# Shaping an antibody against a MazG helix

A lone tyrosine stands among the acidic and aliphatic side chains of a mostly helical site on the target, a MazG nucleotide pyrophosphohydrolase domain-containing protein. The binder was an antibody Fv. All structures and binding effects here are model predictions, and experiments might show otherwise.

Target sequence: MSLADKMAEATYGAMELIVDELQAAEEKHPGWPSDPIHGTAIMVEEAGKATQAAIDCIYSDGDVERLRRMLARTGAMAVRALVNLEPAEQADNN

Starting Fv: VH: QVQLQQSGAELVKPGASVKLSCTPSGFSFKALSIQWVKQRPEQGLEWIGRIIVSLGNTKYDPKFQGKATITADTSSNTAYLQLSSLTSEDTAVYYCASPDPLKLVVDGFAYWGQGTTVTVSS VL: DIEMTQSPSSLGVSVGEKVTMSCKSSQNLYLNVLKQNLLAWYQQKPGQSPKLLIYWASTRHSGVPDRFTGTGSGTDFTLTISSVKAEDLAVYYCQQYRKKPFTFGAGTKLELK

Here is the predicted structure of the unmutated complex.
């Protein structure tokens, strides 16, 4: 089994959930902020929701499907941040 | 190459249930997202829903909520579509399909089963 | 739901002709992160299952002949067959996979004159 086949077996489900959240996020908010602090903060907000969902699964009757969704949404925002990050300028000014 | 083998034709009575199967080969079952599609001559192709096999996670078109149940059994490497409370509107060909698991789910449905005909008659 | 409208519903052609068929969506199919339109074209011959021809509106699936070309963006898409062969006589469906539920057009049937 090739490395690509092993990667697909291990990661495909997570990647499909992340792609689902990318599609939904762009429907609601097609734009992405140019400020990288703002973009990162969007991802951190979703990570906070994922952390709360995880706490609920451990200490309450939390829904594991909600945890999966919040994790996938966090991943989707990370992908959006990476795709929209401007290349660093060539550094002759350090 | 992923190949999808579907179960044989079904002749069923109104009000009954039927369970259709889709057995992939040529790739790890757990790496697949199995889609179900209904086809009637006058209505064309309708996406019913899908299951992400590794997670057991399902999504449905709302108009099939309560009608269709999609499951997967990793011990038999088989996905299932169950249709309940059958009416004449359920008479159709049902396909299972899959995106290419080596691409993200953005390449459409690269692989299709041969289809299962369900006929609902009194 | 995103509605998919195909035209014409049927089209008569002679072998060797160039044909075009239209697919229009009720909503934009562009996904910014991929810079792609999430639109596929399928060919279905009588008694057979659909066969993927084109994904991302314009990318040919492996093994699809060069005579099949997808174009368009946003809400307007076109499938072109540059020189029809007898084996191309089928129903052609477009499908959006931008937003669940995924939806198909009603199809364009390609027939010999």
């Amino acid at each position: 089994m090739s490395l690509a086949d092993k990667m697909a077996e291990a990661t495909y489900g997570a990647m499909e959930l992340i792609v689902d959240e990318l599609q939904a996020a762009e429907e609601k908010h097609p734009g992405w902020p140019s400020d990288p602090i703002h973009g990162t903060a969007i991802m951190v907000e979703e990570a906070g929701k994922a952390t709360q969902a995880a706490i609920d699964c451990i200490y309450s009757d939390g829904d594991v499907e909600r945890l999966r969704r919040m994790l996938a949404r966090t991943g989707a925002m990370a992908v959006r941040a990476l795709v929209n990050l401007e290349p660093a300028e060539q550094a002759d000014n350090n | 190459q992923v190949q999808l083998q579907q179960s044989g034709a079904e002749l069923v009575k109104p009000g009954a249930s039927v369970k259709l199967s889709c057995t992939p080969s040529g790739f790890s079952f757990k790496a697949l997202s199995i889609q179900w599609v209904k086809q009637r001559p006058e209505q064309g192709l309708e996406w019913i829903g899908r299951i992400i096999v590794s997670l057991g996670n399902t999504k449905y078109d709302p108009k099939f909520q309560g009608k269709a149940t999609i499951t997967a059994d990793t011990s038999s490497n088989t996905a299932y579509l169950q249709l309940s409370s059958l009416t004449s509107e359920d008479t159709a060909v049902y396909y299972c399909a899959s995106p290419d698991p080596l691409k993200l789910v953005v390449d459409g449905f690269a692989y299709w089963g041969q289809g299962t005909t369900v006929t609902v008659s009194s | 739901d995103i509605e998919m409208t195909q035209s014409p519903s049927s089209l008569g052609v002679s072998v060797g002709e160039k044909v075009t068929m239209s697919c229009k969506s009720s909503q934009n199919l562009y996904l910014n992160v991929l810079k792609q339109n999430l639109l596929a074209w399928y060919q279905q011959k009588p008694g057979q299952s659909p066969k993927l021809l084109i994904y991302w509106a314009s990318t040919r699936h492996s093994g699809v002949p060069d005579r099949f070309t997808g174009t368009g963006s946003g809400t307007d898409f076109t499938l072109t067959i540059s020189s029809v062969k007898a084996e191309d006589l089928a129903v052609y469906y477009c499908q959006q996979y931008r937003k669940k539920p995924f939806t198909f057009g009603a199809g364009t049937k390609l027939e010999l004159k």

Numbering runs sequentially along each chain. Binder residues are marked heavy or light, and all others belong to the target. Each trial modified the parent sequence, meaning the best design so far.

## Trial 1: heavy Ile52→Phe

This replacement was predicted to diminish binding sharply. In CDR-H2, the isoleucine had rested against Gly13, Glu16 and Leu17, whereas the variant could not be placed reliably. Glycine lets a partner approach a helix closely, perhaps too closely here for a ring to fit.

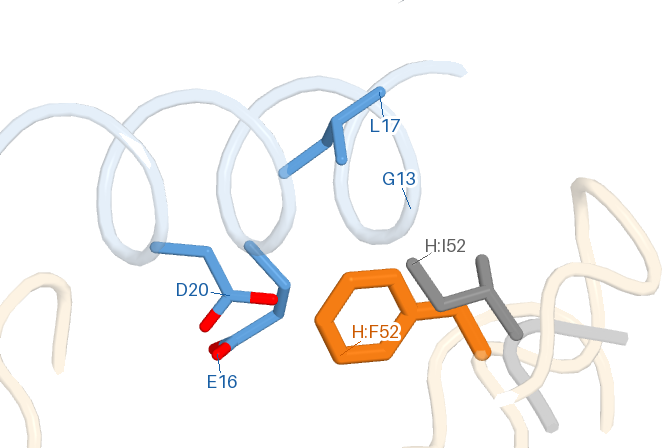
Heavy Ile52→Phe near Gly13, Glu16, Leu17 and Asp20, with the old side chain gray, the new one orange and target residues blue. Here and below, any dashes link polar atoms that lie close in one sampled model; the text follows the consensus of the predictions, so the two can differ.

## Trial 2: heavy Phe27→Lys/Ser33→Met and light Asn32→Lys

The trio scored far below the parent sequence and gave no dependable complex. Heavy Phe27 had covered Asp5 and Ala8, heavy Ser33 had hydrogen-bonded to Glu16, and light Asn32 to Glu26 and the Pro30 backbone. Long, flexible side chains may have suited these close contacts poorly.

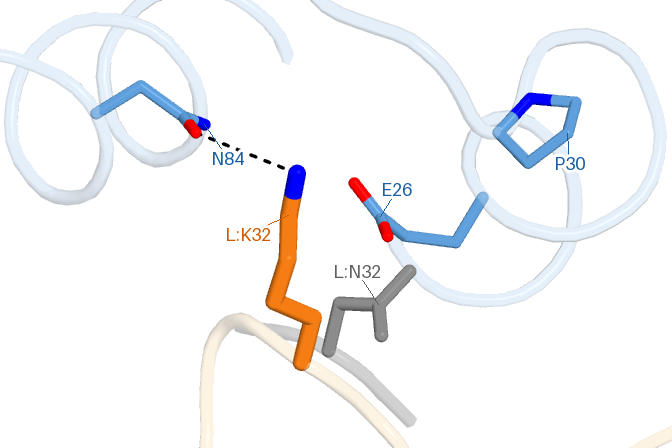
Light Asn32→Lys near Glu26, Pro30 and Asn84.

## Trial 3: light Leu31→Glu/Asn32→Asp/Arg98→Leu

These replacements were predicted to be very harmful, leaving the binding geometry uncertain. The original residues had held Gln23 and Glu26. Adding two carboxylates and removing a positive charge probably created repulsion at this acidic end of the helix.

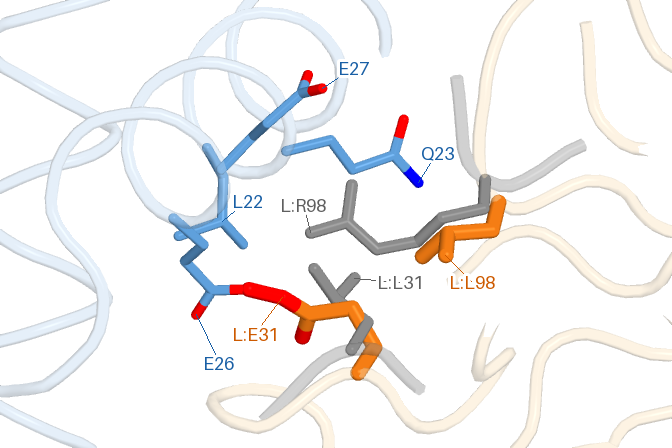
Light Leu31→Glu/Arg98→Leu near Leu22, Gln23, Glu26 and Glu27.

## Trial 4: heavy Phe27→Leu/Ser28→Pro/Asp100→Asn

This set scored about level with the parent sequence and was not kept. Heavy Leu27 lost the ring's contacts with Asp5 and Ala8, but heavy Pro28 reached Met1 and Asp5 as well as Glu9, possibly compensating. Heavy position 100 had no lasting contact in either form.

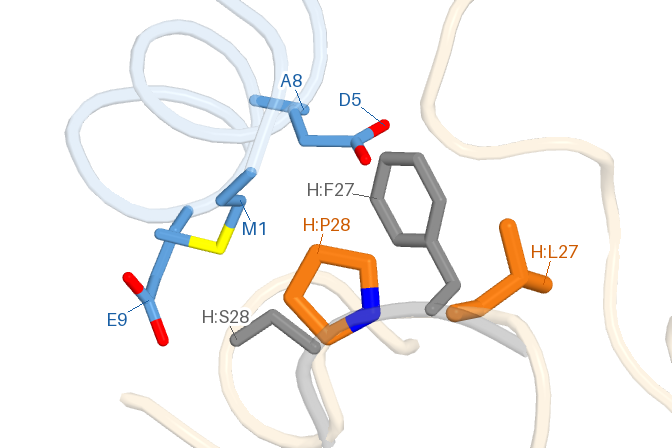
Heavy Phe27→Leu/Ser28→Pro near Met1, Asp5, Ala8 and Glu9.

## Trial 5: heavy Ser28→Asp/Arg50→His and light Tyr97→Gly

The modelled interface deteriorated. Heavy Arg50's salt bridges to Glu16 and Asp20 gave way to a hydrogen bond with Glu16, and heavy Asp28 put negative charge beside Glu9. Light Gly97 preserved the backbone bond to Gln23, so electrostatics seemed the likelier cause.

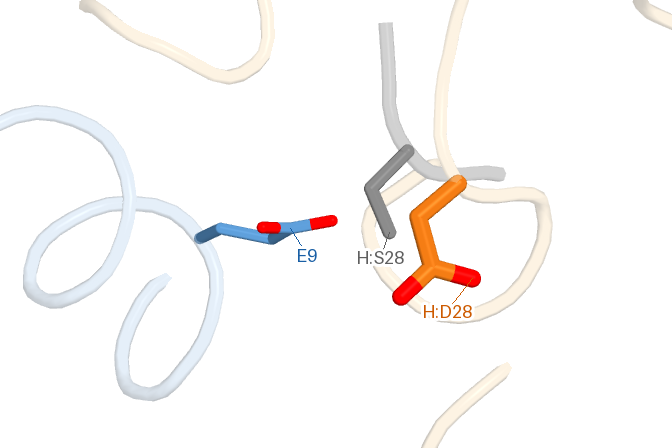
Heavy Ser28→Asp beside Glu9.

## Trial 6: heavy Lys30→Leu/Leu55→Phe and light Tyr30→Leu

Predicted to boost binding, this combination became the parent sequence. Heavy Phe55 kept the leucine's contacts with Gly13 and Leu17 and extended to Ala14 and Arg68. A flat ring plausibly suited the shallow surface over glycine and alanine. Position 30 of each chain only grazed the target before and after, although their contributions could not be separated.

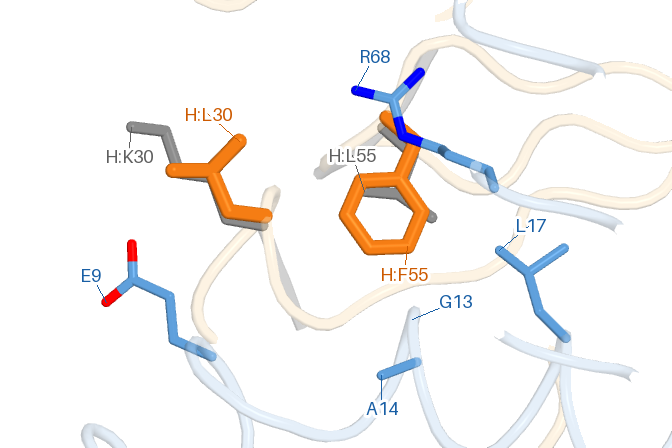
Heavy Lys30→Leu/Leu55→Phe near Glu9, Gly13, Ala14, Leu17 and Arg68.

## Trial 7: light Thr59→Asn

The replacement was predicted to be harmless but was not adopted. Neither side chain at this CDR-L2 position engaged the target consistently.

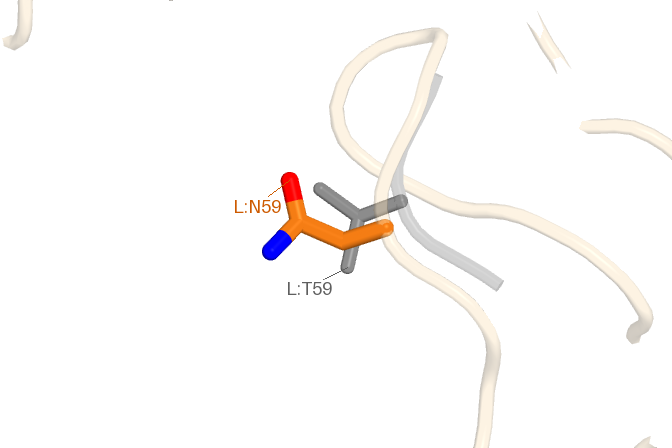
Light Thr59→Asn, with no target residue close enough to draw.

## Trial 8: heavy Val105→Pro

With proline, the modelled interface improved, and the replacement was carried forward. The CDR-H3 valine had touched Tyr12 and Glu16 in the starting design but had no stable contact in the parent sequence. Proline nestled against Tyr12, Met15, Glu16 and Val19, while heavy Val106 also reached Val19. Its nonpolar ring may have both filled this patch and stiffened the loop.

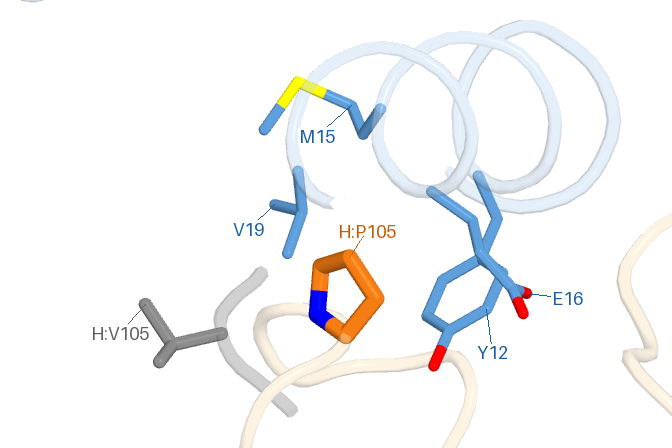
Heavy Val105→Pro near Tyr12, Met15, Glu16 and Val19.

## Trial 9: heavy Asp107→Gln

Predicted binding hardly changed, and the parent sequence stood. Neither residue made a persistent contact, which may explain why removing a negative charge brought no benefit against this acidic site.

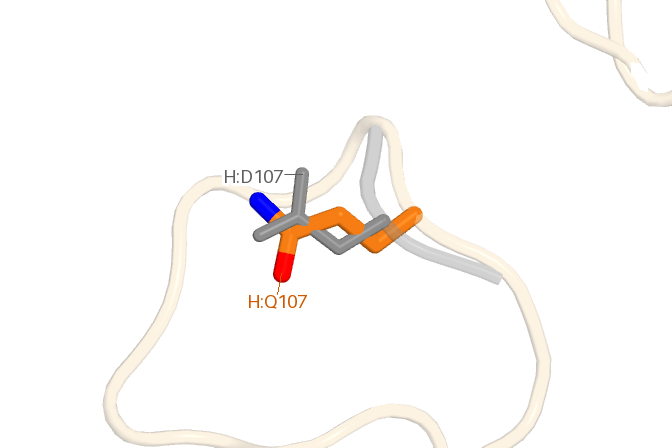
Heavy Asp107→Gln, with no target residue in drawing range.

## Trial 10: light Leu34→Phe/Thr59→Asn/Tyr97→Leu

This variant scored above the parent sequence and succeeded it. Light Phe34 in CDR-L1 reached Val19, where leucine had made no regular contact. Light Leu97 retained the backbone bond to Gln23, and light Asn59 stayed off the interface. The added hydrophobic contact was a plausible cause, though untested alone.

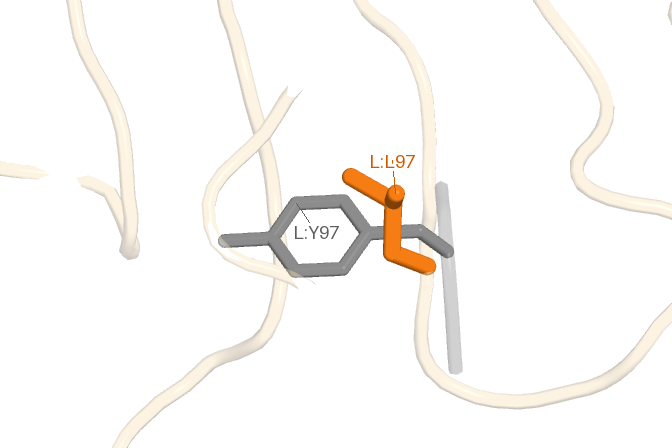
Light Tyr97→Leu, with no target residue drawn.

## Trial 11: heavy Phe55→Leu/Pro105→Glu and light Leu31→Phe

The modelled interface deteriorated severely. Heavy Leu55 gave up Ala14 and Arg68, while heavy Glu105 lost most of proline's packing and brought a like charge near Glu16 and Asp20. Heavy Ser33 and heavy Arg50 also lost their bonds to Glu16. Light Phe31 added a contact with Leu22, but any benefit was outweighed.

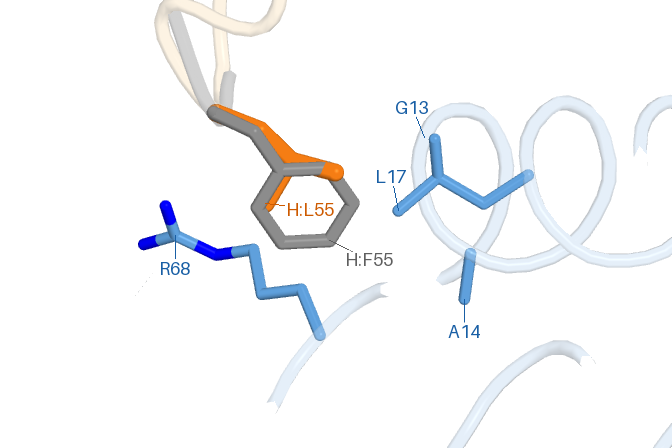
Heavy Phe55→Leu near Gly13, Ala14, Leu17 and Arg68.

## Trial 12: heavy Leu30→Lys/Phe55→Leu/Pro105→Val

Restoring these starting residues was predicted to diminish binding greatly. Heavy Lys30 lay against Glu9, as the leucine by then did. However, heavy Leu55 covered only Gly13 and Leu17, and heavy Val105 merely brushed Val19 and Gln23. Lost packing by the two rings was the likeliest explanation.

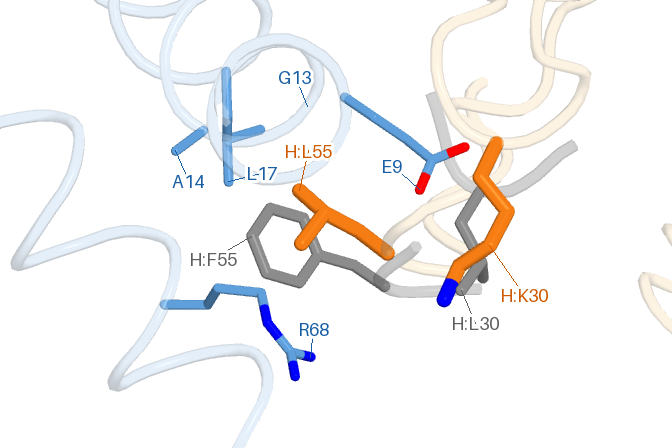
Heavy Leu30→Lys/Phe55→Leu near Glu9, Gly13, Ala14, Leu17 and Arg68.

## Trial 13: heavy Phe55→Leu/Pro105→Val and light Leu31→Phe

This design scored far below the parent sequence. Heavy Leu55 made a backbone bond to Arg68 but covered less surface, heavy Val105 met only Glu16, and light Phe31 again reached Leu22. No charge had been added, so poorer packing, perhaps with the loss of a bond between light Asn32 and Glu26, seemed sufficient for a large drop.

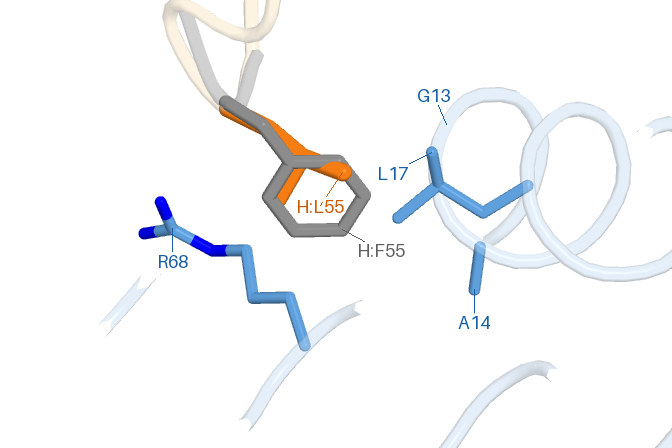
Heavy Phe55→Leu beside Gly13, Ala14, Leu17 and Arg68.

## Trial 14: light Leu31→Tyr

This single replacement was predicted to be very harmful. Tyrosine kept leucine's contacts with Gln23 and Glu26, reached Leu22, and hydrogen-bonded to the target backbone. Yet neighbouring light Asn32 lost its entire hold on Glu26. The larger ring apparently gained its contacts by displacing more valuable ones.

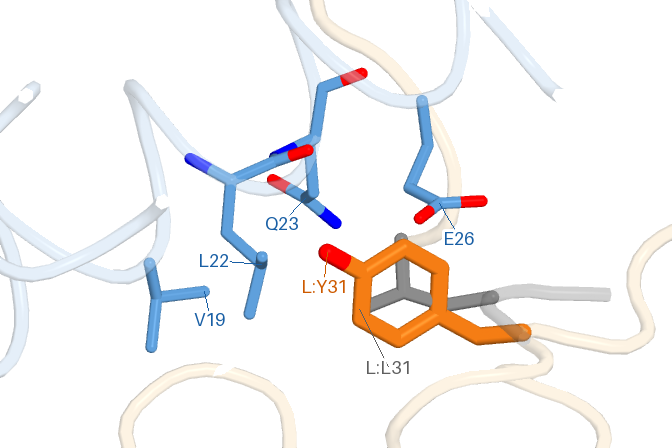
Light Leu31→Tyr near Val19, Leu22, Gln23 and Glu26.

## Trial 15: heavy Leu30→Asn/Leu102→Tyr/Pro105→Ser

Together, these were predicted to diminish binding. Heavy Ser105 exchanged proline's broad packing for hydrogen bonds to Glu16. Heavy Tyr102 met Asp5 and Ala8 instead of Ala4, heavy Asn30 released Glu9, and heavy Phe27 lost its contacts. New polar bonds, which compete with water, probably could not repay the lost packing.

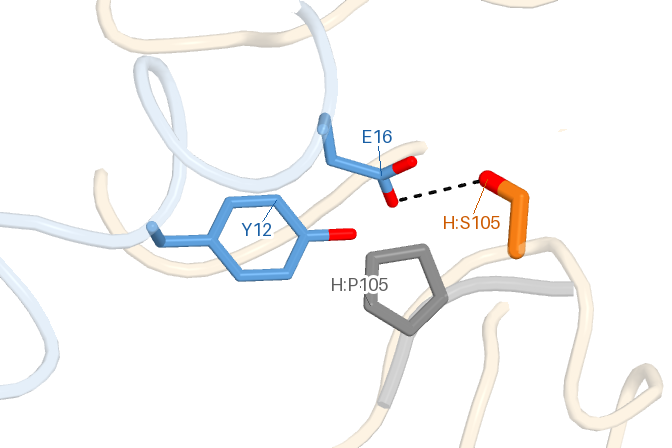
Heavy Pro105→Ser near Tyr12 and Glu16, with the old binder overlaid on the new pose.

## Trial 16: heavy Ser28→Arg/Leu30→Tyr/Ala31→Leu

The enlarged CDR-H1 side chains scored below the parent sequence. Heavy Arg28 held Glu9 only through its backbone, heavy Tyr30 left Glu9, and heavy Leu31 traded Ala8 for Ala10. Heavy Phe27 also came away from Asp5 and Ala8, suggesting that the bulk had shifted the loop.

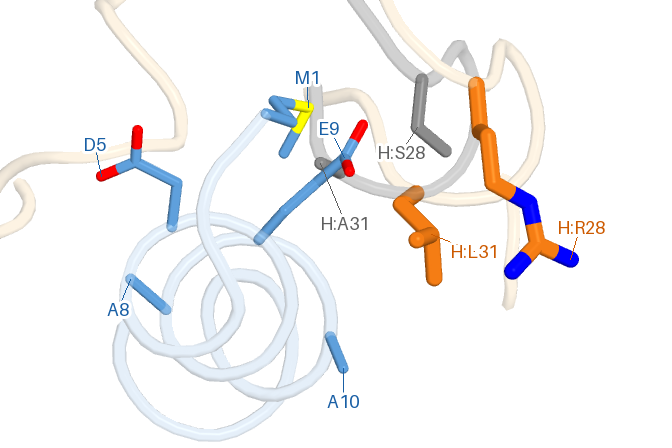
Heavy Ser28→Arg/Ala31→Leu near Met1, Asp5, Ala8, Glu9 and Ala10.

## Trial 17: heavy Leu104→Val

Shortening this CDR-H3 residue was predicted to be harmless, and the parent sequence stayed. Leucine had only skimmed Tyr12, so valine probably sacrificed little by losing touch.

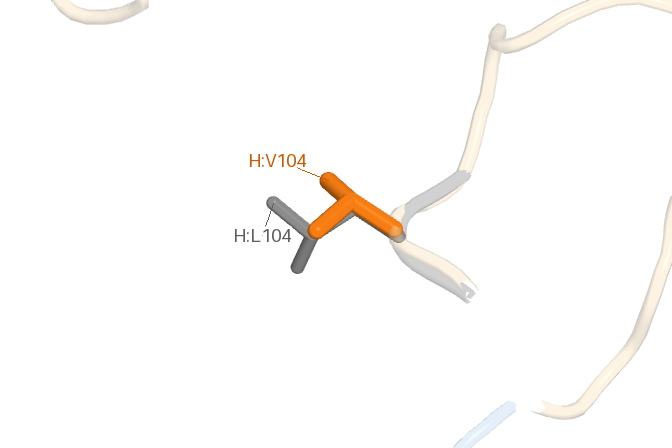
Heavy Leu104→Val, with no target residue near enough to draw.

## The resulting design

The best design came from trial 10 and scored far above the start. It carried heavy Lys30→Leu/Leu55→Phe/Val105→Pro and light Tyr30→Leu/Leu34→Phe/Thr59→Asn/Tyr97→Leu, and its interface was modelled with confidence.

Final Fv: VH: QVQLQQSGAELVKPGASVKLSCTPSGFSFLALSIQWVKQRPEQGLEWIGRIIVSFGNTKYDPKFQGKATITADTSSNTAYLQLSSLTSEDTAVYYCASPDPLKLPVDGFAYWGQGTTVTVSS VL: DIEMTQSPSSLGVSVGEKVTMSCKSSQNLLLNVFKQNLLAWYQQKPGQSPKLLIYWASNRHSGVPDRFTGTGSGTDFTLTISSVKAEDLAVYYCQQLRKKPFTFGAGTKLELK

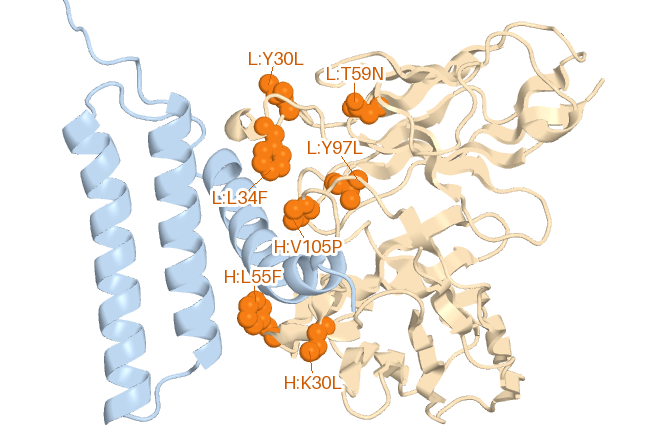
The final complex, with the target pale blue, the binder pale orange and side chains differing from the start as orange spheres.

## What this target wants from a binder

The predictions favored close nonpolar packing along the helix. Proline at heavy 105, between Tyr12 and Val19, had the clearest support because it was tested alone. Phenylalanines at heavy 55, over Gly13 and Ala14, and at light 34, against Val19, were favored only within combinations.

They also favored keeping partners for the target's acids: heavy Ser33 and heavy Arg50 for Glu16, that arginine and light Lys100 for Asp20, light Asn32 for Glu26, and light Lys99 for Glu27. The two lysines were never varied.

Aliphatic side chains were preferred at heavy 52 and light 31, where aromatic rings were predicted to be very harmful. The combined trials further argued against acids beside the target's carboxylates, polar residues at heavy 105, and extra bulk in CDR-H1.